# Shaping a nanobody against the HigA antitoxin

The target is a HigA family addiction module antitoxin from Pseudomonas, or possibly one domain of it. Its site combines helices, which offer greasy and charged side chains, with neighboring loops.

Target sequence: MSRIGMRPIHPGEILSEEFLKPLGMTTEALARSLNETEAEIGDVVSQQAGVSAGLAKKLSIQLNTTPEFWLNLQSSFDLRTAQIERG

Starting nanobody: QVQLVESGGGLVQAGGSLRLSCAASGITESDLMMAWYRQDPGKQRALVARINIGGMAKYDDSVKGRFTISRDNAKNTVHLQMNSLKPEDTAVYYCNAFDPIRNEHYWGQGTQVTVSS

Modelled complex:
């Protein structure tokens, strides 16, 4: 299968599957630790909202990543999604 | 372009230990999620353990408390410390790397682990 056919992965999917689930952490607990609302974190996890630069920084501190990890996930998702929608 | 090289497999008696290693090469950036899978004859590969870039690990229930996954982000190397080995741990073990930015998976050639009773 061609690599061109791979679906883009929303940052919320990575947050949920690779961080929250392994940690047994709820969106409420993460929101509290970041001083964000549960609704904002929930929207990212449910893929209804993206990761802003401000959120990327907070996530990086809390989850031991770089901010660039989250920003690159978001940028790749946005670019790939726009290409699919126009095509 | 990304290549994975596993090492550390072999023959060991039940109750013994092995340490598997996997080194990734051909990488320009180090945002890979790393994992170990196993394959039994006639079956599909199954997750044994994985570790995200932040160092958070997830294990199949059958290996919890016996196996430990760890990573060296600077070297893009992942290890699987396998303790208290049982004959049912006998399988080919594969290193997997996942690039979530590109949604791409890379696989090693596999290393045989054989646990004798």
């Amino acid at each position: 299968m061609s690599r061109i056919g791979m679906r883009p992965i929303h940052p919320g999917e990575i947050l949920s599957e690779e961080f929250l689930k392994p940690l047994g952490m709820t969106t409420e607990a993460l929101a509290r630790s970041l001083n964000e609302t549960e609704a904002e974190i929930g929207d990212v996890v449910s893929q209804q909202a993206g990761v802003s630069a401000g959120l990327a920084k907070k996530l990086s501190i809390q989850l031991n990543t770089t901010p660039e990890f989250w920003l690159n996930l978001q940028s790749s998702f946005d670019l790939r999604t726009a290409q699919i929608e126009r095509g | 372009q990304v290549q994975l090289v596993e090492s550390g497999g072999g023959l060991v008696q039940a109750g013994g230990s092995l340490r598997l290693s996997c080194a990734a090469s051909g990488i320009t950036e180090s945002d890979l999620m790393m994992a170990w899978y196993r394959q039994d004859p006639g079956k599909q590969r199954a997750l044994v353990a994985r570790i995200n870039i932040g160092g958070m690990a997830k294990y199949d229930d059958s290996v919890k408390g016996r196996f430990t996954i760890s990573r060296d982000n600077a070297k893009n190397t992942v290890h699987l410390q396998m303790n208290s080995l049982k004959p049912e741990d006998t399988a080919v073990y594969y290193c997997n790397a996942f690039d979530p930015i590109r949604n791409e998976h890379y696989w090693g050639q596999g290393t045989q682990v054989t646990v004798s009773s």

All structures here come from a model, and all effects on binding are computed from them rather than measured. Numbering is sequential along each chain, without an antibody scheme, and residues belong to the nanobody unless marked as the target's. Each step is compared with the reference, the best design so far.

## The CDR2 and CDR3 contacts

Problem: R50 in CDR2 forms a salt bridge with target E18. N103 in CDR3 hydrogen-bonds to the backbone of target R7 and touches target I9. What does R50K+N103I do?

Solution: It is predicted to be damaging and is dropped. K50 keeps the salt bridge, while I103 rests against target P8, I9 and R80. Isoleucine's side chain cannot hydrogen-bond, a plausible cost, although lysine may share the blame.

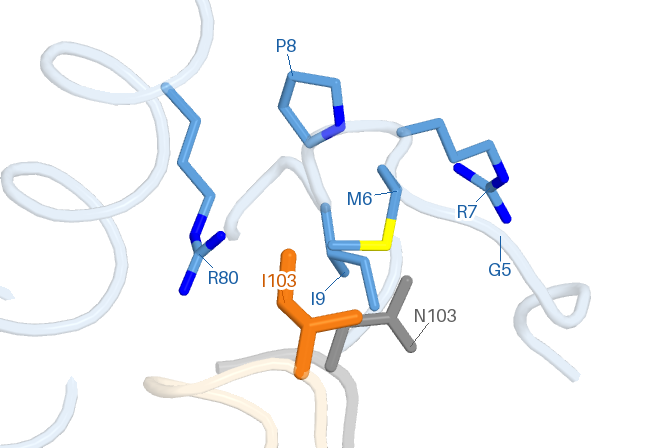
N103I, with the old side chain gray, the new one orange, and target residues including R7, P8, I9 and R80 blue. Only one of the repeated predictions is pictured each time, with dashes for its possible hydrogen bonds; some don't hold up in repeat predictions, and the text doesn't count them.

Problem: N52 hydrogen-bonds to the backbone of target E18 and touches target F19. I101 lies against target N72 and L73, its backbone bonding to target S76. How does N52A+I101T fare?

Solution: A far weaker binder is expected, and it cannot be placed reliably. Alanine lacks the amide and threonine offers less greasy surface, so either swap could be responsible.

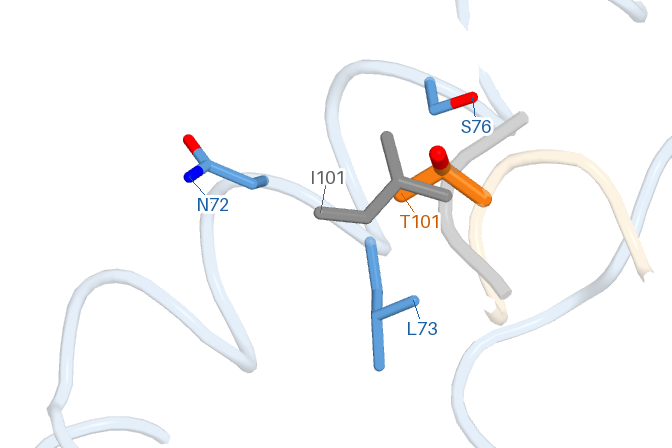
I101T beside target N72, L73 and S76.

Problem: N103 meets target I9 and the backbone of target R7. What happens with N103G alone?

Solution: The swap is predicted to be severely damaging, leaving the binding mode uncertain. Glycine removes the side chain and loosens the backbone, and both effects could unseat CDR3.

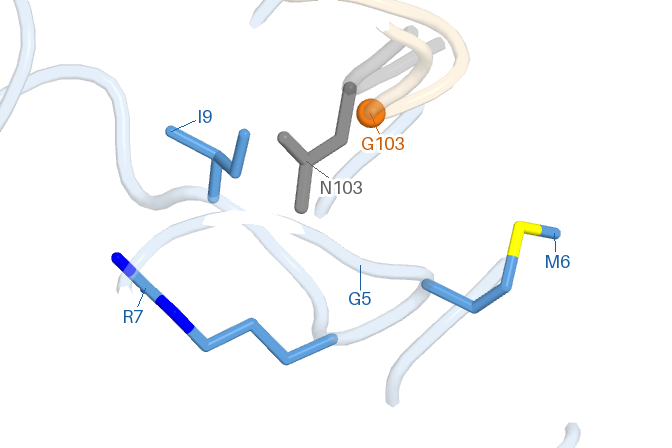
N103G beside target G5, M6, R7 and I9.

Problem: N103Y+Y106T puts a ring at that same position and changes Y106, which has no lasting target contact. What follows?

Solution: This too is expected to bind far more weakly, with no dependable placement. Tyrosine probably cannot reproduce asparagine's short reach to the target backbone, though Y106T may also disturb the loop.

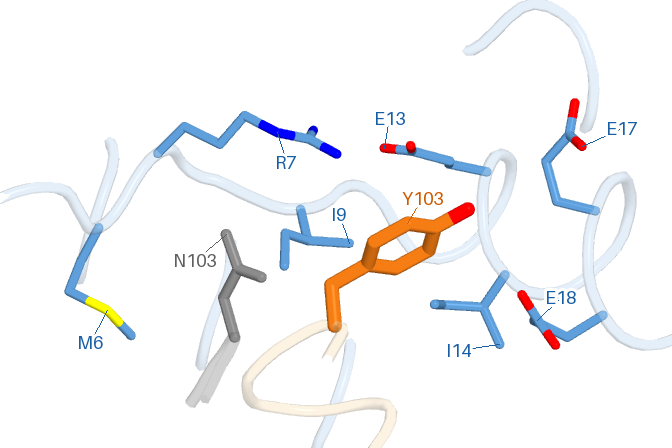
N103Y with target residues including M6, R7, I9 and I14.

## Around the target's helices and N-terminal loop

Problem: D31 in CDR1 touches target F69, and F98 in CDR3 touches target I9. Which way does D31N+F98W go?

Solution: The pair is predicted to be advantageous and becomes the reference. W98 spans target I9, I14 and E18, while N31 only grazes target F69 and M33 loses its contact with that ring. Tryptophan's broader surface is a likely contributor, but neither swap is tested alone.

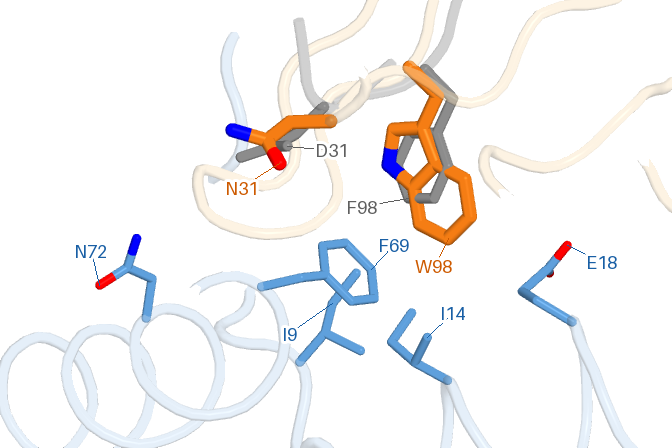
D31N+F98W with target I9, I14, E18, F69 and N72.

Problem: M56 in CDR2 sits among target F19, L23 and L63, and I101 against target N72 and L73. What comes of M56R+I101N?

Solution: The prediction is a much weaker binder whose position is unresolved. Both swaps bring polar groups to largely greasy surfaces, where shedding water probably costs more than it repays.

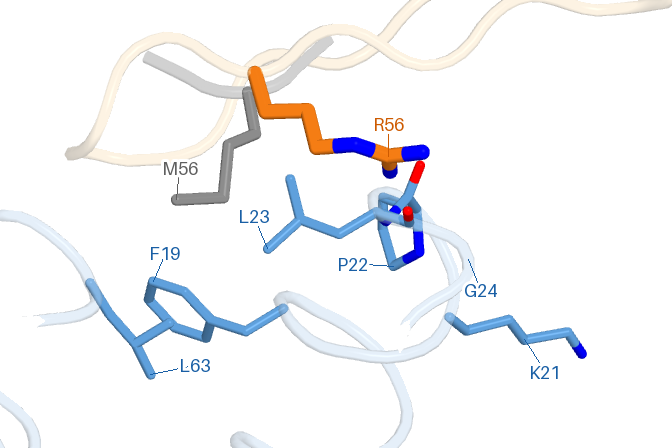
M56R laid onto the earlier design's pose, near target F19, P22, L23 and L63.

Problem: N52 bonds to the backbone of target E18, and N103 now bonds to the backbones of target G5 and R7. What does N52E+N103K bring?

Solution: It is predicted to be very damaging, and no trustworthy complex emerges. Glutamate may be repelled by target E18, and lysine may be too long to replace asparagine's bond.

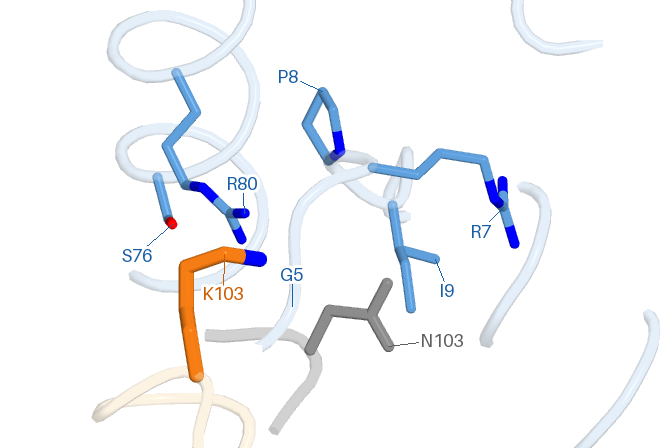
N103K laid onto the earlier design's pose, near target G5, R7, I9 and R80.

Problem: P100 in CDR3 nestles among target I14, F69 and L73. How does P100H compare?

Solution: Far weaker binding is expected, with no clear docking arrangement. Histidine is larger and more polar, so it may fit this greasy patch poorly, and it also gives up proline's restraint on the loop.

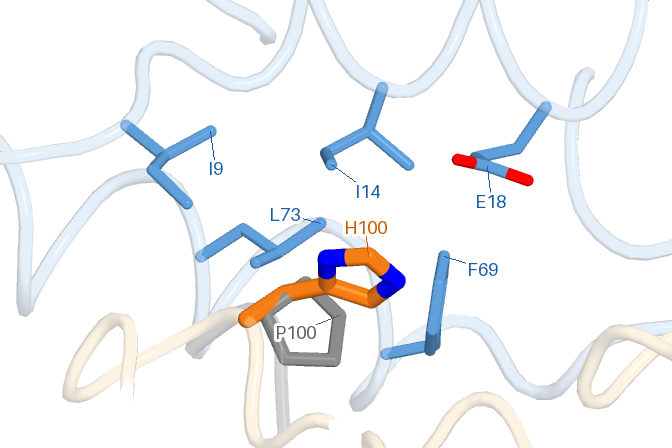
P100H with target residues including I14, F69 and L73.

Problem: R50 pairs with target E18, while N103 lies along target G5, R7 and I9. What is the effect of R50E+N103R?

Solution: The step is predicted to be heavily damaging, and its contacts cannot be assigned reliably. E50 would face a like charge, and so might R103 near target R80. Either could explain the loss.

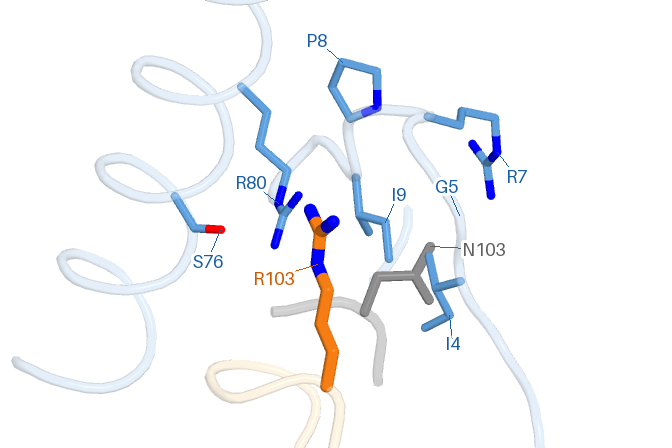
N103R with target residues including G5, R7, I9 and R80.

Problem: R50L replaces the salt-bridge partner of target E18 with an uncharged side chain. What should we expect?

Solution: A much weaker binder is predicted, without a settled placement. Since the swap comes alone, R50 appears important in this reference, probably because it balances the target's acidic patch.

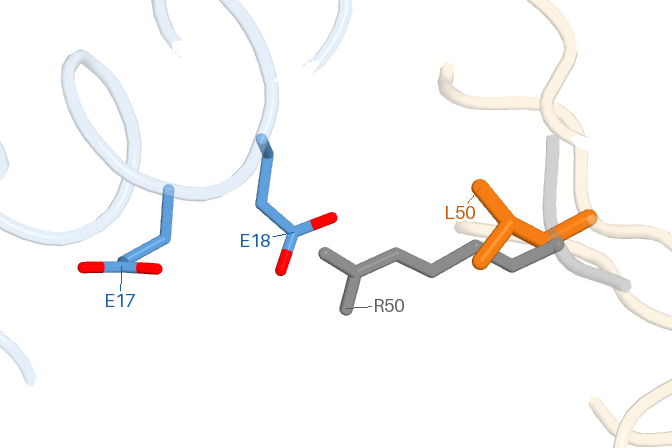
R50L beside target E17 and E18.

## The rim near target R80

Problem: S30 in CDR1 has no persistent target contact, and the backbone of R102 in CDR3 hydrogen-bonds to target R80. Where does S30D+R102Y lead?

Solution: It is expected to give a stronger binder, and both swaps enter the reference. Y102 keeps the backbone bond and D30 finds no regular partner, so the contacts do not explain the gain. Removing a positive charge beside target R80 is one possibility.

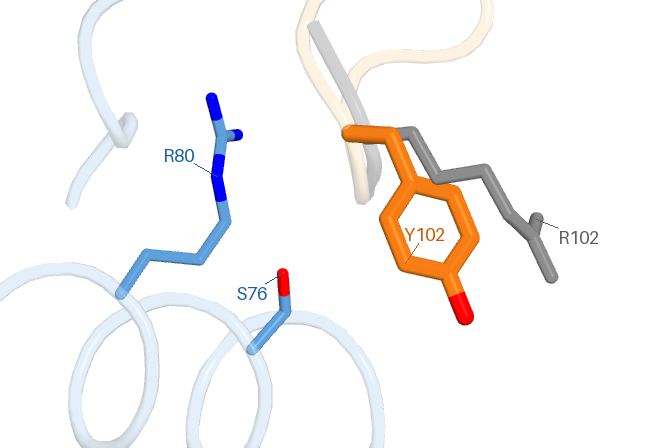
R102Y beside target S76 and R80.

## CDR2 around target F19

Problem: N52 still touches target F19 and bonds to the backbone of target E18. What does N52P do?

Solution: It is predicted to be strongly damaging. P52 holds no stable contact, M33 leaves target F19, I53 leaves target T65, and G54 loses its backbone bond to target N64. Proline cannot donate a hydrogen bond, and the wider losses suggest that CDR2 shifts.

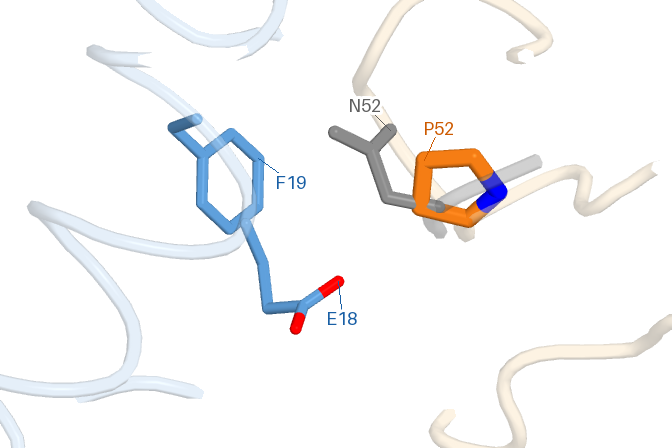
N52P beside target E18 and F19.

Problem: M56 lies against target F19, L23 and L63. How does M56I, with its branched side chain, fare?

Solution: The swap is predicted to be advantageous and is carried forward. I56 contacts target F19, P22 and L23, although M33 parts from target F19 and G54 no longer bonds to target N64. A stiffer side chain that remains greasy may suit this patch well enough to outweigh those losses.

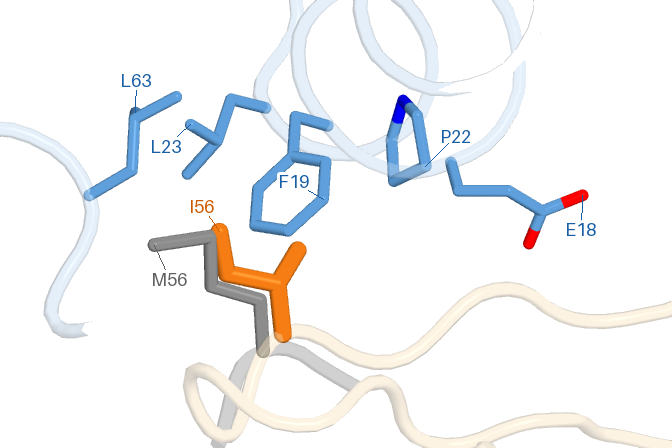
M56I with target E18, F19, P22, L23 and L63.

Problem: R50 now only brushes target E18, while I53 rests on target T65 and F69. What happens with R50L+I53S?

Solution: A weaker binder is expected, so the reference stands. L50 still just brushes target E18, and S53 only skims target F19, N64, T65 and F69. Lost packing at position 53 is a plausible cause, but the missing charge at position 50 may count too.

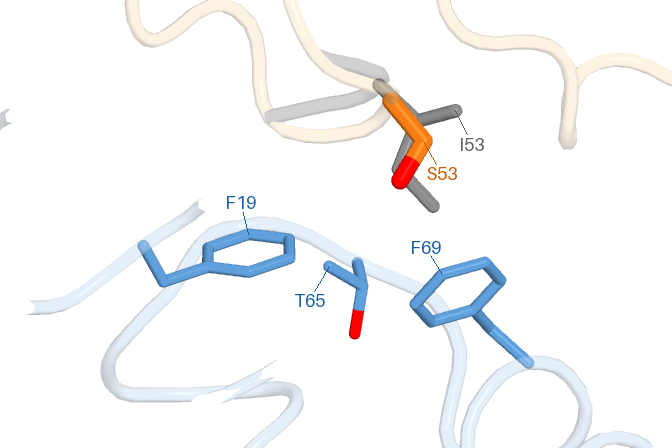
I53S beside target F19, T65 and F69.

## CDR3 and CDR1 across the site

Problem: Y102 touches target R3 and bonds through its backbone to target R80. N103 touches target M6 and I9 and bonds to the backbone of target R7. What about Y102R+N103T?

Solution: The pair is predicted to be damaging and is set aside. R102 keeps the backbone bond, and T103 touches target I9 and bonds to target R80. The bond to target R7 disappears, as do position 102's contact and E104's salt bridge with target R3. The new bond apparently cannot repay a looser hold on the target's N-terminal loop.

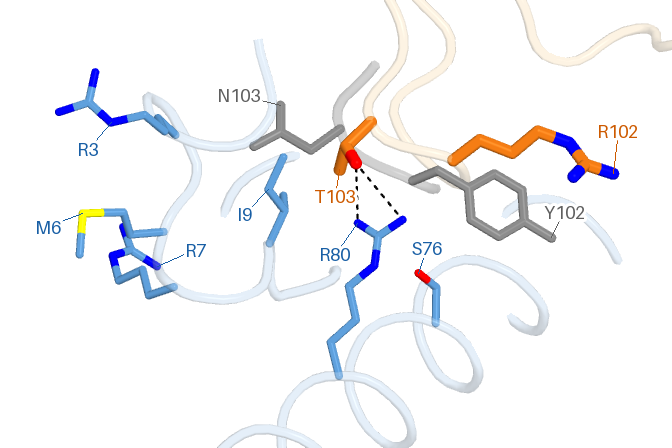
Y102R+N103T with target residues including R3, R7, I9 and R80.

Problem: M33 in CDR1 makes only glancing contact with target I14, E18, F19 and F69, and M34 has no regular target partner. What does M33F+M34L give?

Solution: It is expected to be a stronger binder and becomes the reference. F33 settles against target E18, F19 and F69, while L34 stays out of the interface. K58 gains contact with target E18, and P100 loses target L73. The ring probably fills space that methionine occupies loosely, though an indirect effect of L34 cannot be excluded.

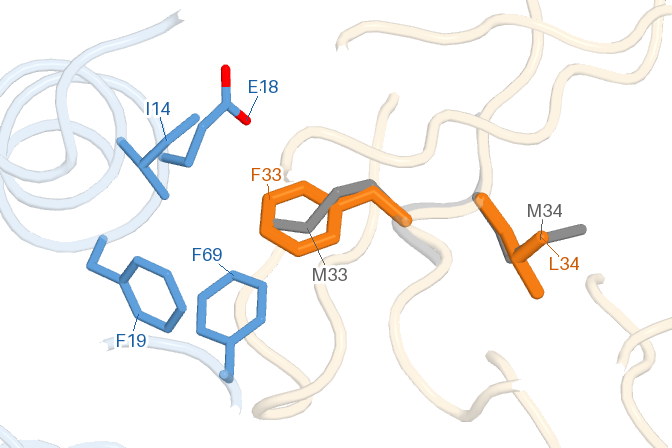
M33F+M34L with target I14, E18, F19 and F69.

## The whole interface

The best design overall carries S30D+D31N+M33F+M34L+M56I+F98W+R102Y. It is predicted to bind far more strongly than the starting nanobody, and its interface is modelled with confidence.

Final sequence: QVQLVESGGGLVQAGGSLRLSCAASGITEDNLFLAWYRQDPGKQRALVARINIGGIAKYDDSVKGRFTISRDNAKNTVHLQMNSLKPEDTAVYYCNAWDPIYNEHYWGQGTQVTVSS

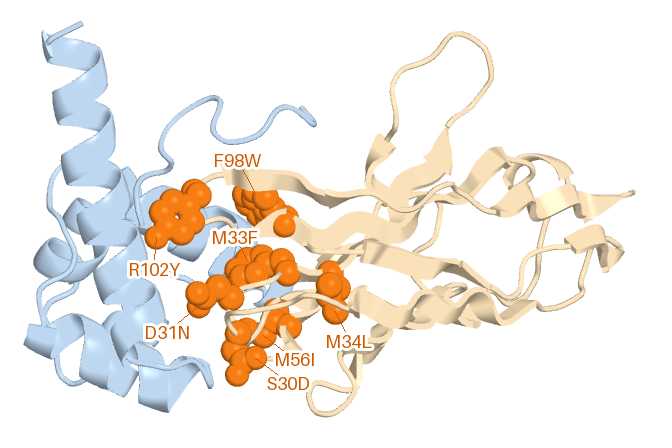
The final complex, with the target pale blue, the nanobody pale orange and the side chains that differ from the start as orange spheres.

The predictions favor a greasy, partly aromatic center: F33 against target F19 and F69, W98 over target I9 and I14, and I56 beside target F19, P22 and L23. I53, P100 and I101 complete the packing around target F69.

Around that center, they favor short amides that bond to the target backbone, N52 at target E18 and N103 at target R7. Every variant replacing either fares worse, though often alongside another swap. They also favor positive charge near target E18, whose salt bridge comes from R50 at the start and from K58 in the final model, and designs with tyrosine rather than arginine at position 102, beside target R80.

The predictions argue against polar or charged swaps at positions 53, 56, 100 and 101, against removing the positive charge at position 50, and against giving up N52 or N103.